Researcher: The target is YabP, a bacterial sporulation protein, or possibly one domain of it, and the binder is a nanobody.

The target sequence is: MEEKVRVKRPHRLNMEDRKRIDFTGITDVVSFDPVKVVLESDYGHITIKGEGLHVNRLSVEKGELDLDGRVDSVCYSEAGMKNKQDSFMSRLLR

The starting nanobody is: QVQLQESGGGLVQAGGSLRLSCAASGSVDVSGQPGWYRQAPGKQREFVAISFGGDSVYAGSVKGRFTISRDNAKNTVYLQMNSLEPEDTAVYYCNVYYGGNPYWGQGTQVTVSA

Structure prediction before any mutation:
Amino acid sequence: MEEKVRVKRPHRLNMEDRKRIDFTGITDVVSFDPVKVVLESDYGHITIKGEGLHVNRLSVEKGELDLDGRVDSVCYSEAGMKNKQDSFMSRLLR
Amino acid sequence: QVQLQESGGGLVQAGGSLRLSCAASGSVDVSGQPGWYRQAPGKQREFVAISFGGDSVYAGSVKGRFTISRDNAKNTVYLQMNSLEPEDTAVYYCNVYYGGNPYWGQGTQVTVSA
Repeated sequence: MEEKVRVKRPHRLNMEDRKRIDFTGITDVVSFDPVKVVLESDYGHITIKGEGLHVNRLSVEKGELDLDGRVDSVCYSEAGMKNKQDSFMSRLLR
Repeated sequence: QVQLQESGGGLVQAGGSLRLSCAASGSVDVSGQPGWYRQAPGKQREFVAISFGGDSVYAGSVKGRFTISRDNAKNTVYLQMNSLEPEDTAVYYCNVYYGGNPYWGQGTQVTVSA
């Protein structure tokens, strides 16, 4: 490759009435269970906990996933990713 | 009352193929969200594949080797498993979300020998 560019997929989340949650910028489905769905994005892993979670709409090509079901929580995590900003602050505080 | 019945499991050598079937009956329709899960001995049940509206998602370990499909006329969902590996050995369960409820089959054993 003459040029290597790290491109993050734009990511959005929309939730309606805790009965539907829609995502863009999803790069992988790590696990899928009616009470816990784990997704991957360029902004970290996304853990959705709830009940009766199931697909309302899916577009693998566009990286879009809409879930129906009761949504109890949505949690982002770094999933072991290192961030230069986090590393920089850690060195300053030593 | 059994509303989902898996079949097609068995013993196969590494590199081989199997096709699992899951017949739905009663009030359950595979036009909902069919999926396949598996559980190896001593492990938690894990996601294999989910199908919705002509799109499908797969666990990373099976992408490119497994294909989920359905036949609405037969009310049946399938899992085509190619290039099987010993690590694919597990009990395979079908699952369908329909009418706001999850339905699970009883499971079918798949054993892949080296």

Where is the binding site?

Modeller: It lies mostly on strands, in two stretches of the target: Asp28 to Pro34, and Gly52 to Glu61, which runs from a loop through a strand into a helix. Residues are numbered sequentially along each chain, not by an antibody scheme. None of these nanobodies has been made or assayed, so every structure and outcome is a prediction.

Researcher: The first trial changes the binder's isoleucine 50 to valine, in CDR2. What happens?

Modeller: The modelled interaction gets weaker, so the starting sequence remains the working design. Ile50 rests against the target's Phe32, while the valine variant cannot be placed reliably. Valine is one carbon shorter and may reach that ring less well, but there are no new contacts to confirm this.

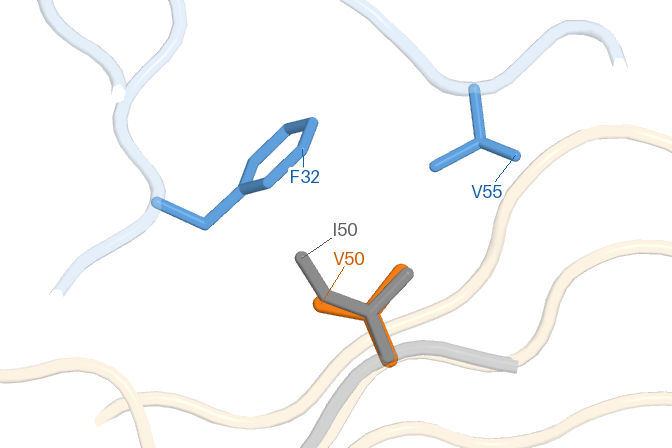
Isoleucine 50 to valine is overlaid on the earlier design's pose near target Phe32 and Val55, with the old side chain gray, the new one orange and target residues blue. Only one of the repeated predictions is pictured each time, with dashes for its possible hydrogen bonds; a bond that most other predictions lack is treated as absent in the text.

Researcher: What about phenylalanine 52 to valine, also in CDR2?

Modeller: That variant is predicted to bind more tightly and becomes the working design. Phe52 lies against target Val55, Asn56 and Arg57. Val52 keeps Val55 and Arg57 but trades Asn56 for Leu58. A compact, branched side chain seems to fit this strand's hydrophobic residues better than a large ring does.

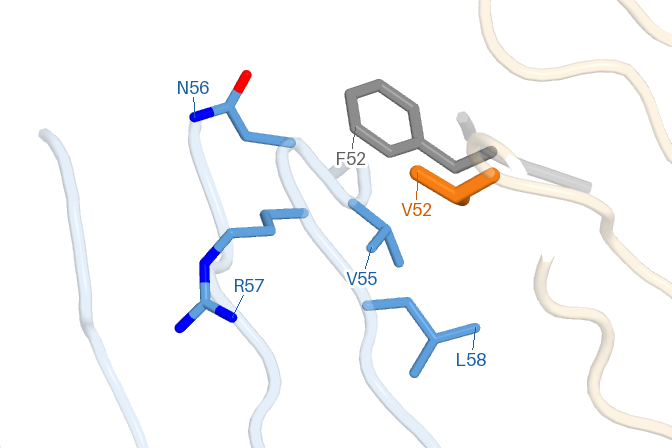
Phenylalanine 52 to valine is shown with target Val55, Asn56, Arg57 and Leu58.

Researcher: And tyrosine 97 to methionine, in CDR3?

Modeller: Predicted binding is about the same, and Tyr97 stays. Tyrosine touches target His54 and hydrogen-bonds to it. Methionine gives up that bond but spreads across target Pro34, Gly52 and His54. Elsewhere, binder Gln33 picks up target Phe32 and binder Trp104 picks up target Pro34, while binder Asp55 loses target Ser59. The gains and losses may simply cancel.

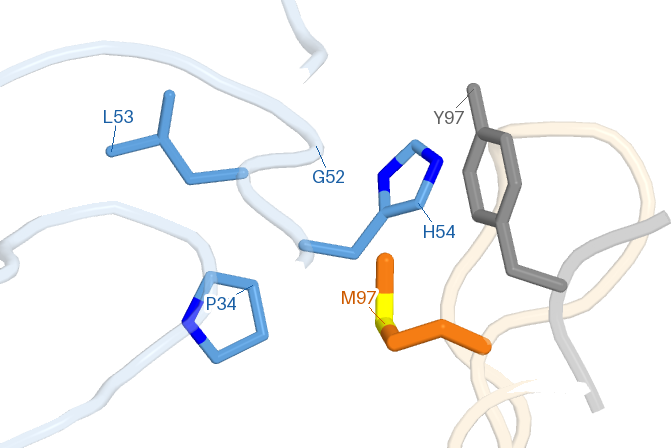
Tyrosine 97 to methionine is shown with target Pro34, Gly52, Leu53 and His54.

Researcher: Suppose aspartate 55 to asparagine, in CDR2, comes together with tyrosine 97 to leucine.

Modeller: The pair is expected to reduce affinity greatly and is dropped. In the working design, Asp55 lies along target Leu58, Ser59 and Val60 and hydrogen-bonds to the Val60 backbone, while Tyr97 bonds to target His54. The variant has no dependable placement, so I cannot say which contacts survive or which edit is responsible.

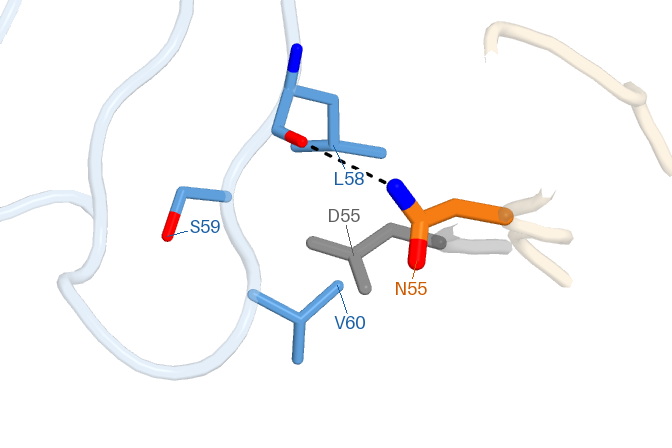
Aspartate 55 to asparagine is shown with target Leu58, Ser59 and Val60.

Researcher: How does the binder fare with valine 52 to leucine?

Modeller: It is predicted to bind more weakly, so Val52 stays. Leucine keeps valine's contacts with target Val55, Arg57 and Leu58 and adds Asn56, so touching more residues is no guarantee of improvement. Both leucine and phenylalanine reach Asn56 and both trail valine, which suggests that extra bulk fits poorly here.

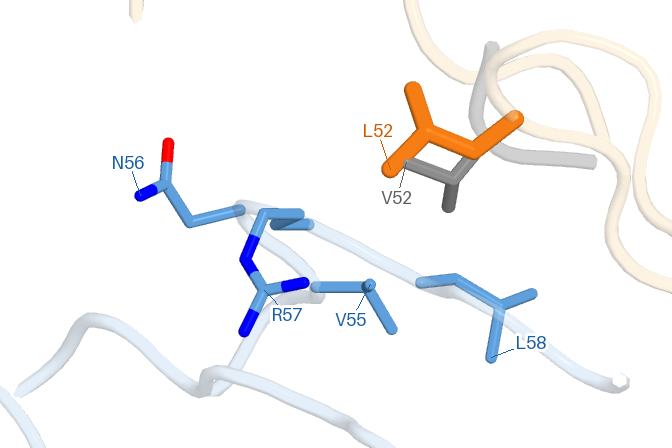
Valine 52 to leucine is shown with target Val55, Asn56, Arg57 and Leu58.

Researcher: What does aspartate 55 to leucine do on its own?

Modeller: The modelled interaction gets much weaker, and the edit is discarded. Aspartate's contacts with target Leu58 through Val60 give way to a complex too uncertain to read. A leucine side chain cannot hydrogen-bond, so losing the link to the Val60 backbone is a plausible cause.

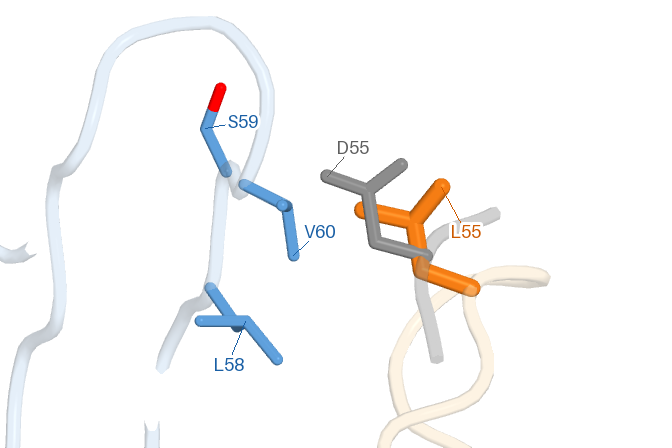
Aspartate 55 to leucine is shown with target Leu58, Ser59 and Val60.

Researcher: Back in CDR3, what about tyrosine 97 to tryptophan?

Modeller: This is expected to enhance affinity, and Trp97 joins Val52 in the working design. The hydrogen bond to target His54 goes, but tryptophan covers both His54 and Gly52. Glycine has no side chain to shield its backbone, and a broad, flat ring may lie well there. Methionine reaches Gly52 too without a predicted gain, so shape probably matters beyond reach.

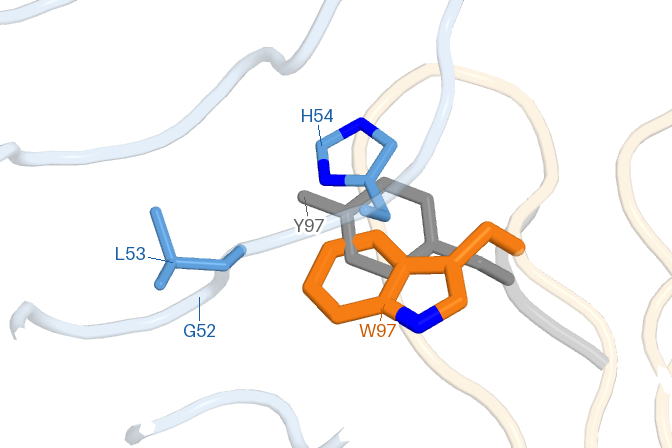
Tyrosine 97 to tryptophan is shown with target Gly52, Leu53 and His54.

Researcher: The next trial combines valine 57 to alanine, in CDR2, with tryptophan 97 to tyrosine.

Modeller: Together they are expected to hurt, and neither is kept. Val57 touches target Val29 and Leu58, whereas alanine reaches only Val29. Tyr97 holds on to target His54 but loses Gly52. Both edits shrink the contact surface, and this trial cannot divide the cost between them.

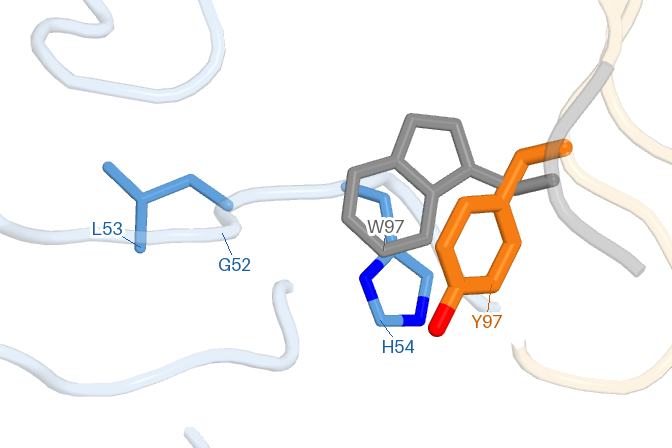
Tryptophan 97 to tyrosine is shown with target Gly52, Leu53 and His54.

Researcher: What if tryptophan 97 to tyrosine comes instead with proline 102 to asparagine, also in CDR3?

Modeller: Predicted affinity is essentially unchanged, and the working design stays as it is. Tyr97 again loses target Gly52, though here it hydrogen-bonds to His54. Pro102 has no lasting contact with the target, while Asn102 just grazes its Pro34. These changes might offset the loss of tryptophan, but the evidence is thin.

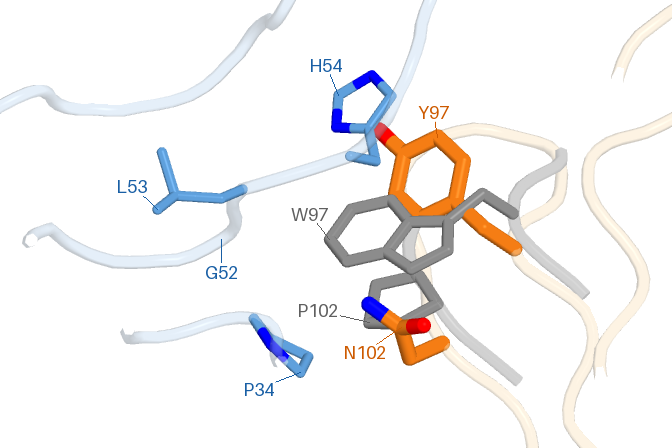
Tryptophan 97 to tyrosine and proline 102 to asparagine are shown with target Pro34, Gly52, Leu53 and His54.

Researcher: Now take the binder's own proline 34 to valine, in CDR1, with tyrosine 98 to histidine, in CDR3.

Modeller: The modelled interaction gets stronger, and both edits are carried forward. Neither position touches the target consistently, before or after, so direct contacts do not explain it. Elsewhere, binder Tyr37 and Asp55 regain hydrogen bonds seen in earlier models, to the backbones of target Phe32 and Val60 respectively, while binder Gln33 stops packing against target Val55. The loops may settle differently, but neither edit can be credited alone.

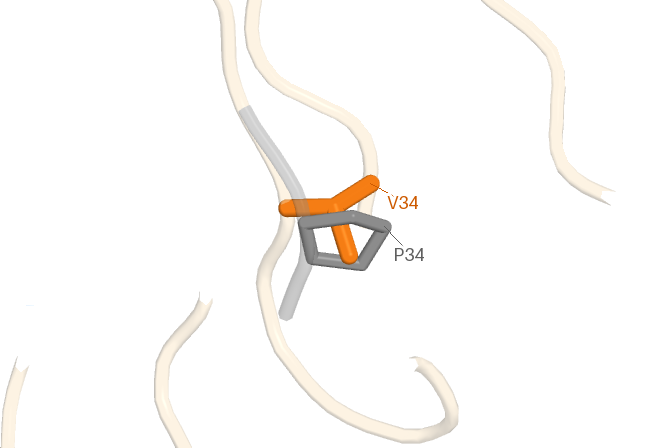
The binder's proline 34 to valine edit is shown, with no target residue near enough to be drawn.

Researcher: How about isoleucine 50 to methionine with aspartate 55 to glutamate?

Modeller: That variant is predicted to bind far more weakly and is set aside. Met50 keeps target Phe32 and adds Val55, and binder Trp97 gains target Leu53. Glu55 still lies along target Leu58, Ser59 and Val60, but the backbone hydrogen bond is gone. Glutamate has aspartate's charge on a longer arm, so geometry may be the problem, although methionine could also contribute.

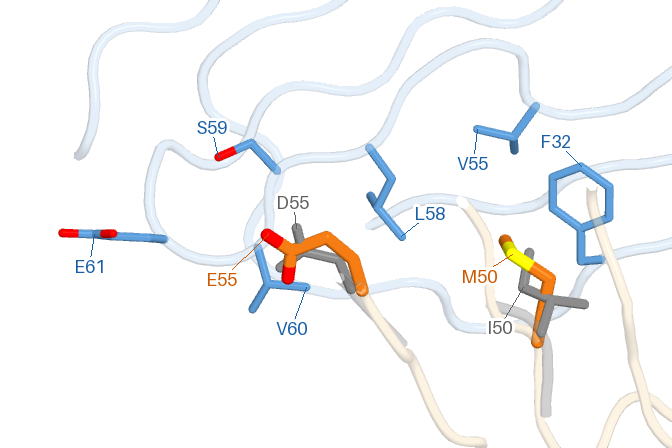
Aspartate 55 to glutamate and isoleucine 50 to methionine are shown with target Phe32, Val55 and Leu58 through Glu61.

Researcher: And tryptophan 97 to tyrosine with no other edit?

Modeller: It is expected to reduce affinity, so Trp97 remains. In the working design, tryptophan spans target Pro34, Gly52 and His54. Tyrosine keeps only His54 of these and adds a hydrogen bond to the backbone of target Leu53. Broad coverage appears to be worth more here than that polar link.

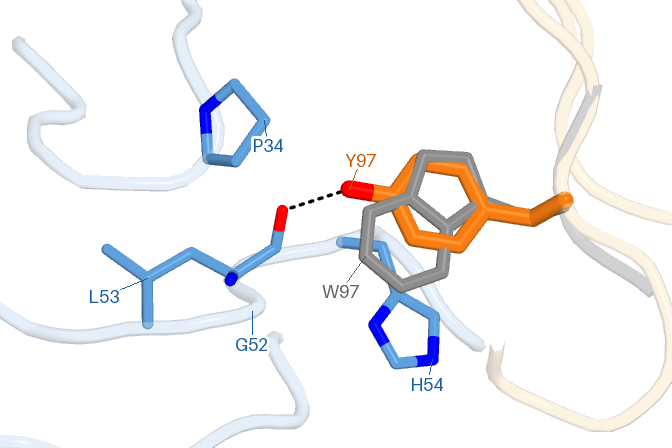
Tryptophan 97 to tyrosine is shown with target Pro34, Gly52, Leu53 and His54.

Researcher: What comes of serine 56 to isoleucine with tyrosine 58 to methionine, both in CDR2?

Modeller: The modelled interaction weakens, and both are left behind. Ile56, like serine, only brushes target Leu58 and Val60. Tyr58 lightly touches target Asp28 and Val29, and methionine loses even that. Such faint contacts explain little, and an effect on the shape of CDR2 is also possible.

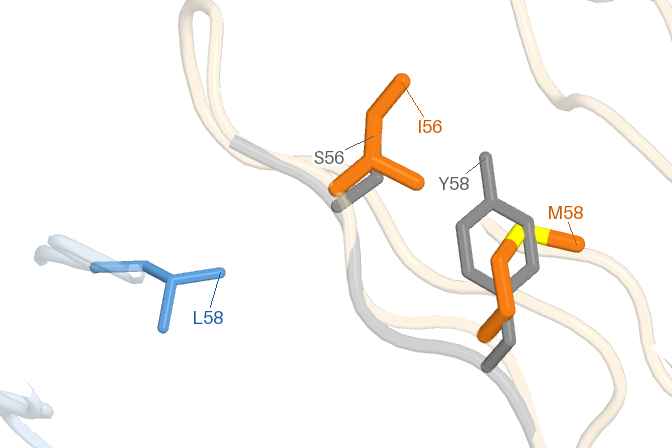
Serine 56 to isoleucine and tyrosine 58 to methionine are shown with target Leu58.

Researcher: Consider isoleucine 50 to threonine together with valine 52 to alanine.

Modeller: They are expected to hurt a great deal and are not adopted. Where Ile50 sits against target Phe32, the smaller, more polar threonine hardly reaches it. Ala52 loses target Arg57 and only skims Val55 and Leu58. Binder Gln33 recovers its packing against target Val55, but that apparently cannot make up for thinning two neighbouring hydrophobic contacts.

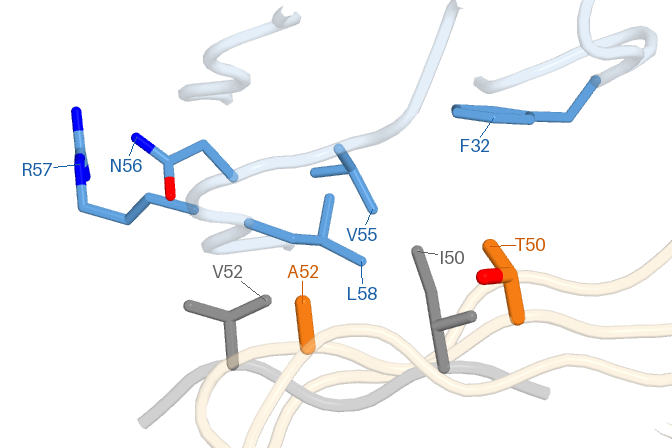
Valine 52 to alanine and isoleucine 50 to threonine are shown with target Phe32 and Val55 through Leu58.

Researcher: What about valine 52 to methionine with aspartate 55 to valine?

Modeller: Binding is predicted to be weaker, so the working design stands. Met52 retains target Val55 but loses Arg57 and Leu58. The binder's new Val55 touches target Leu58 and Val60, without Ser59 or the backbone hydrogen bond. Binder Gln33 gains target Phe32 and Val55, perhaps cushioning the loss, which could stem from either edit.

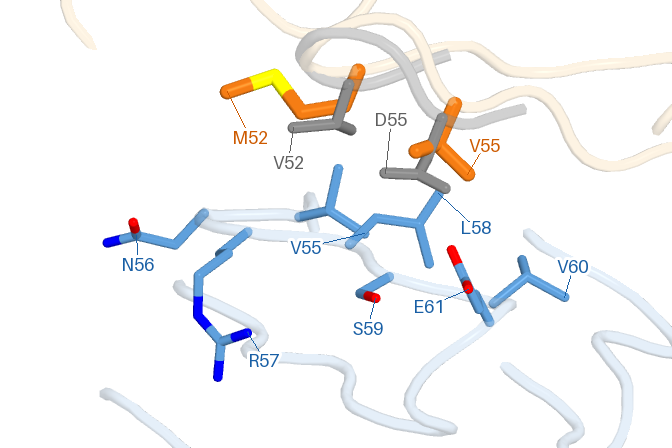
Aspartate 55 to valine and valine 52 to methionine are shown with target Val55 through Glu61.

Researcher: And serine 56 to tyrosine, in CDR2?

Modeller: The edit is expected to lower affinity, and Ser56 stays. Tyrosine makes the same glancing contact with target Leu58 and Val60 that serine does. The large ring adds no packing, and the contacts do not reveal why it does worse.

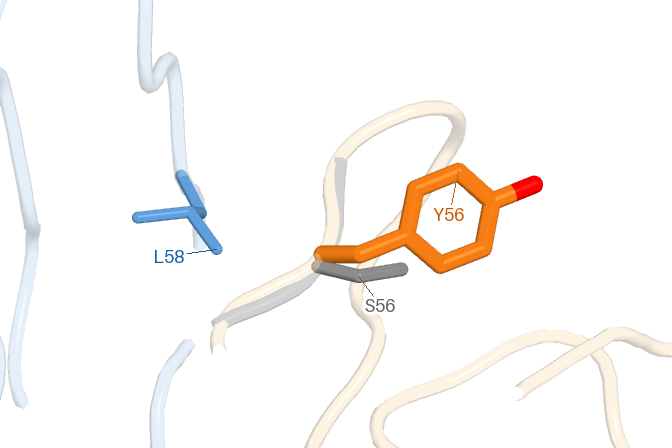
Serine 56 to tyrosine is shown with target Leu58.

Researcher: Which design comes out best overall?

Modeller: The one carrying proline 34 to valine, phenylalanine 52 to valine, tyrosine 97 to tryptophan and tyrosine 98 to histidine. It is predicted to bind far more tightly than the start, with moderate confidence in the modelled interface.

Its sequence is: QVQLQESGGGLVQAGGSLRLSCAASGSVDVSGQVGWYRQAPGKQREFVAISVGGDSVYAGSVKGRFTISRDNAKNTVYLQMNSLEPEDTAVYYCNVWHGGNPYWGQGTQVTVSA

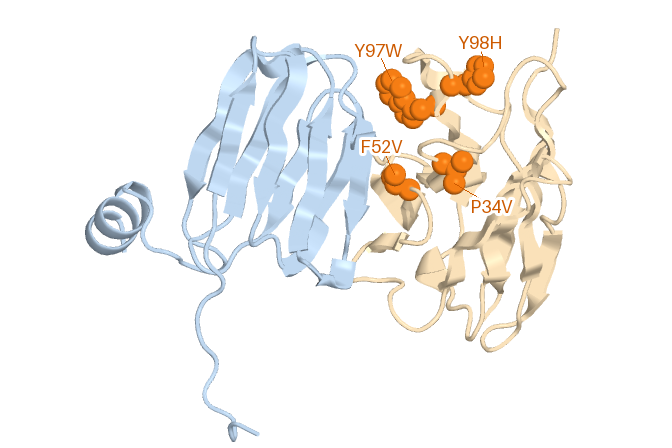
The whole final complex is shown with the target pale blue, the binder pale orange and the side chains that differ from the start as orange spheres.

Researcher: So what does this target want from a binder?

Modeller: The predictions favor closely sized hydrophobic side chains in CDR2: isoleucine at 50 against target Phe32, and valine at 52 against target Val55, Arg57 and Leu58. They favor aspartate at binder position 55, hydrogen-bonded to the target's Val60 backbone, and a broad tryptophan ring at 97 over target Pro34, Gly52 and His54. Binder Val34 and His98 are favored as a pair, probably through an indirect effect.

Around these, binder Gln33 and Tyr37 hydrogen-bond to the backbones of target Val55 and Phe32, respectively. Binder Phe47 covers target Val29, Ser31 and Phe32, and binder Val57 also meets Val29. Salt bridges join binder Arg45 to target Asp33 and binder Lys63 to target Asp28. No trial isolates these positions, so their importance is inferred from the model.

The predictions argue against shortening Ile50, putting anything bulkier than valine at 52, shrinking both together, or enlarging Ser56. Every variant that replaces Asp55 also fares worse, though only leucine appears as a lone edit. Above all, they favor a side chain that fits its patch over one that merely touches more of the target.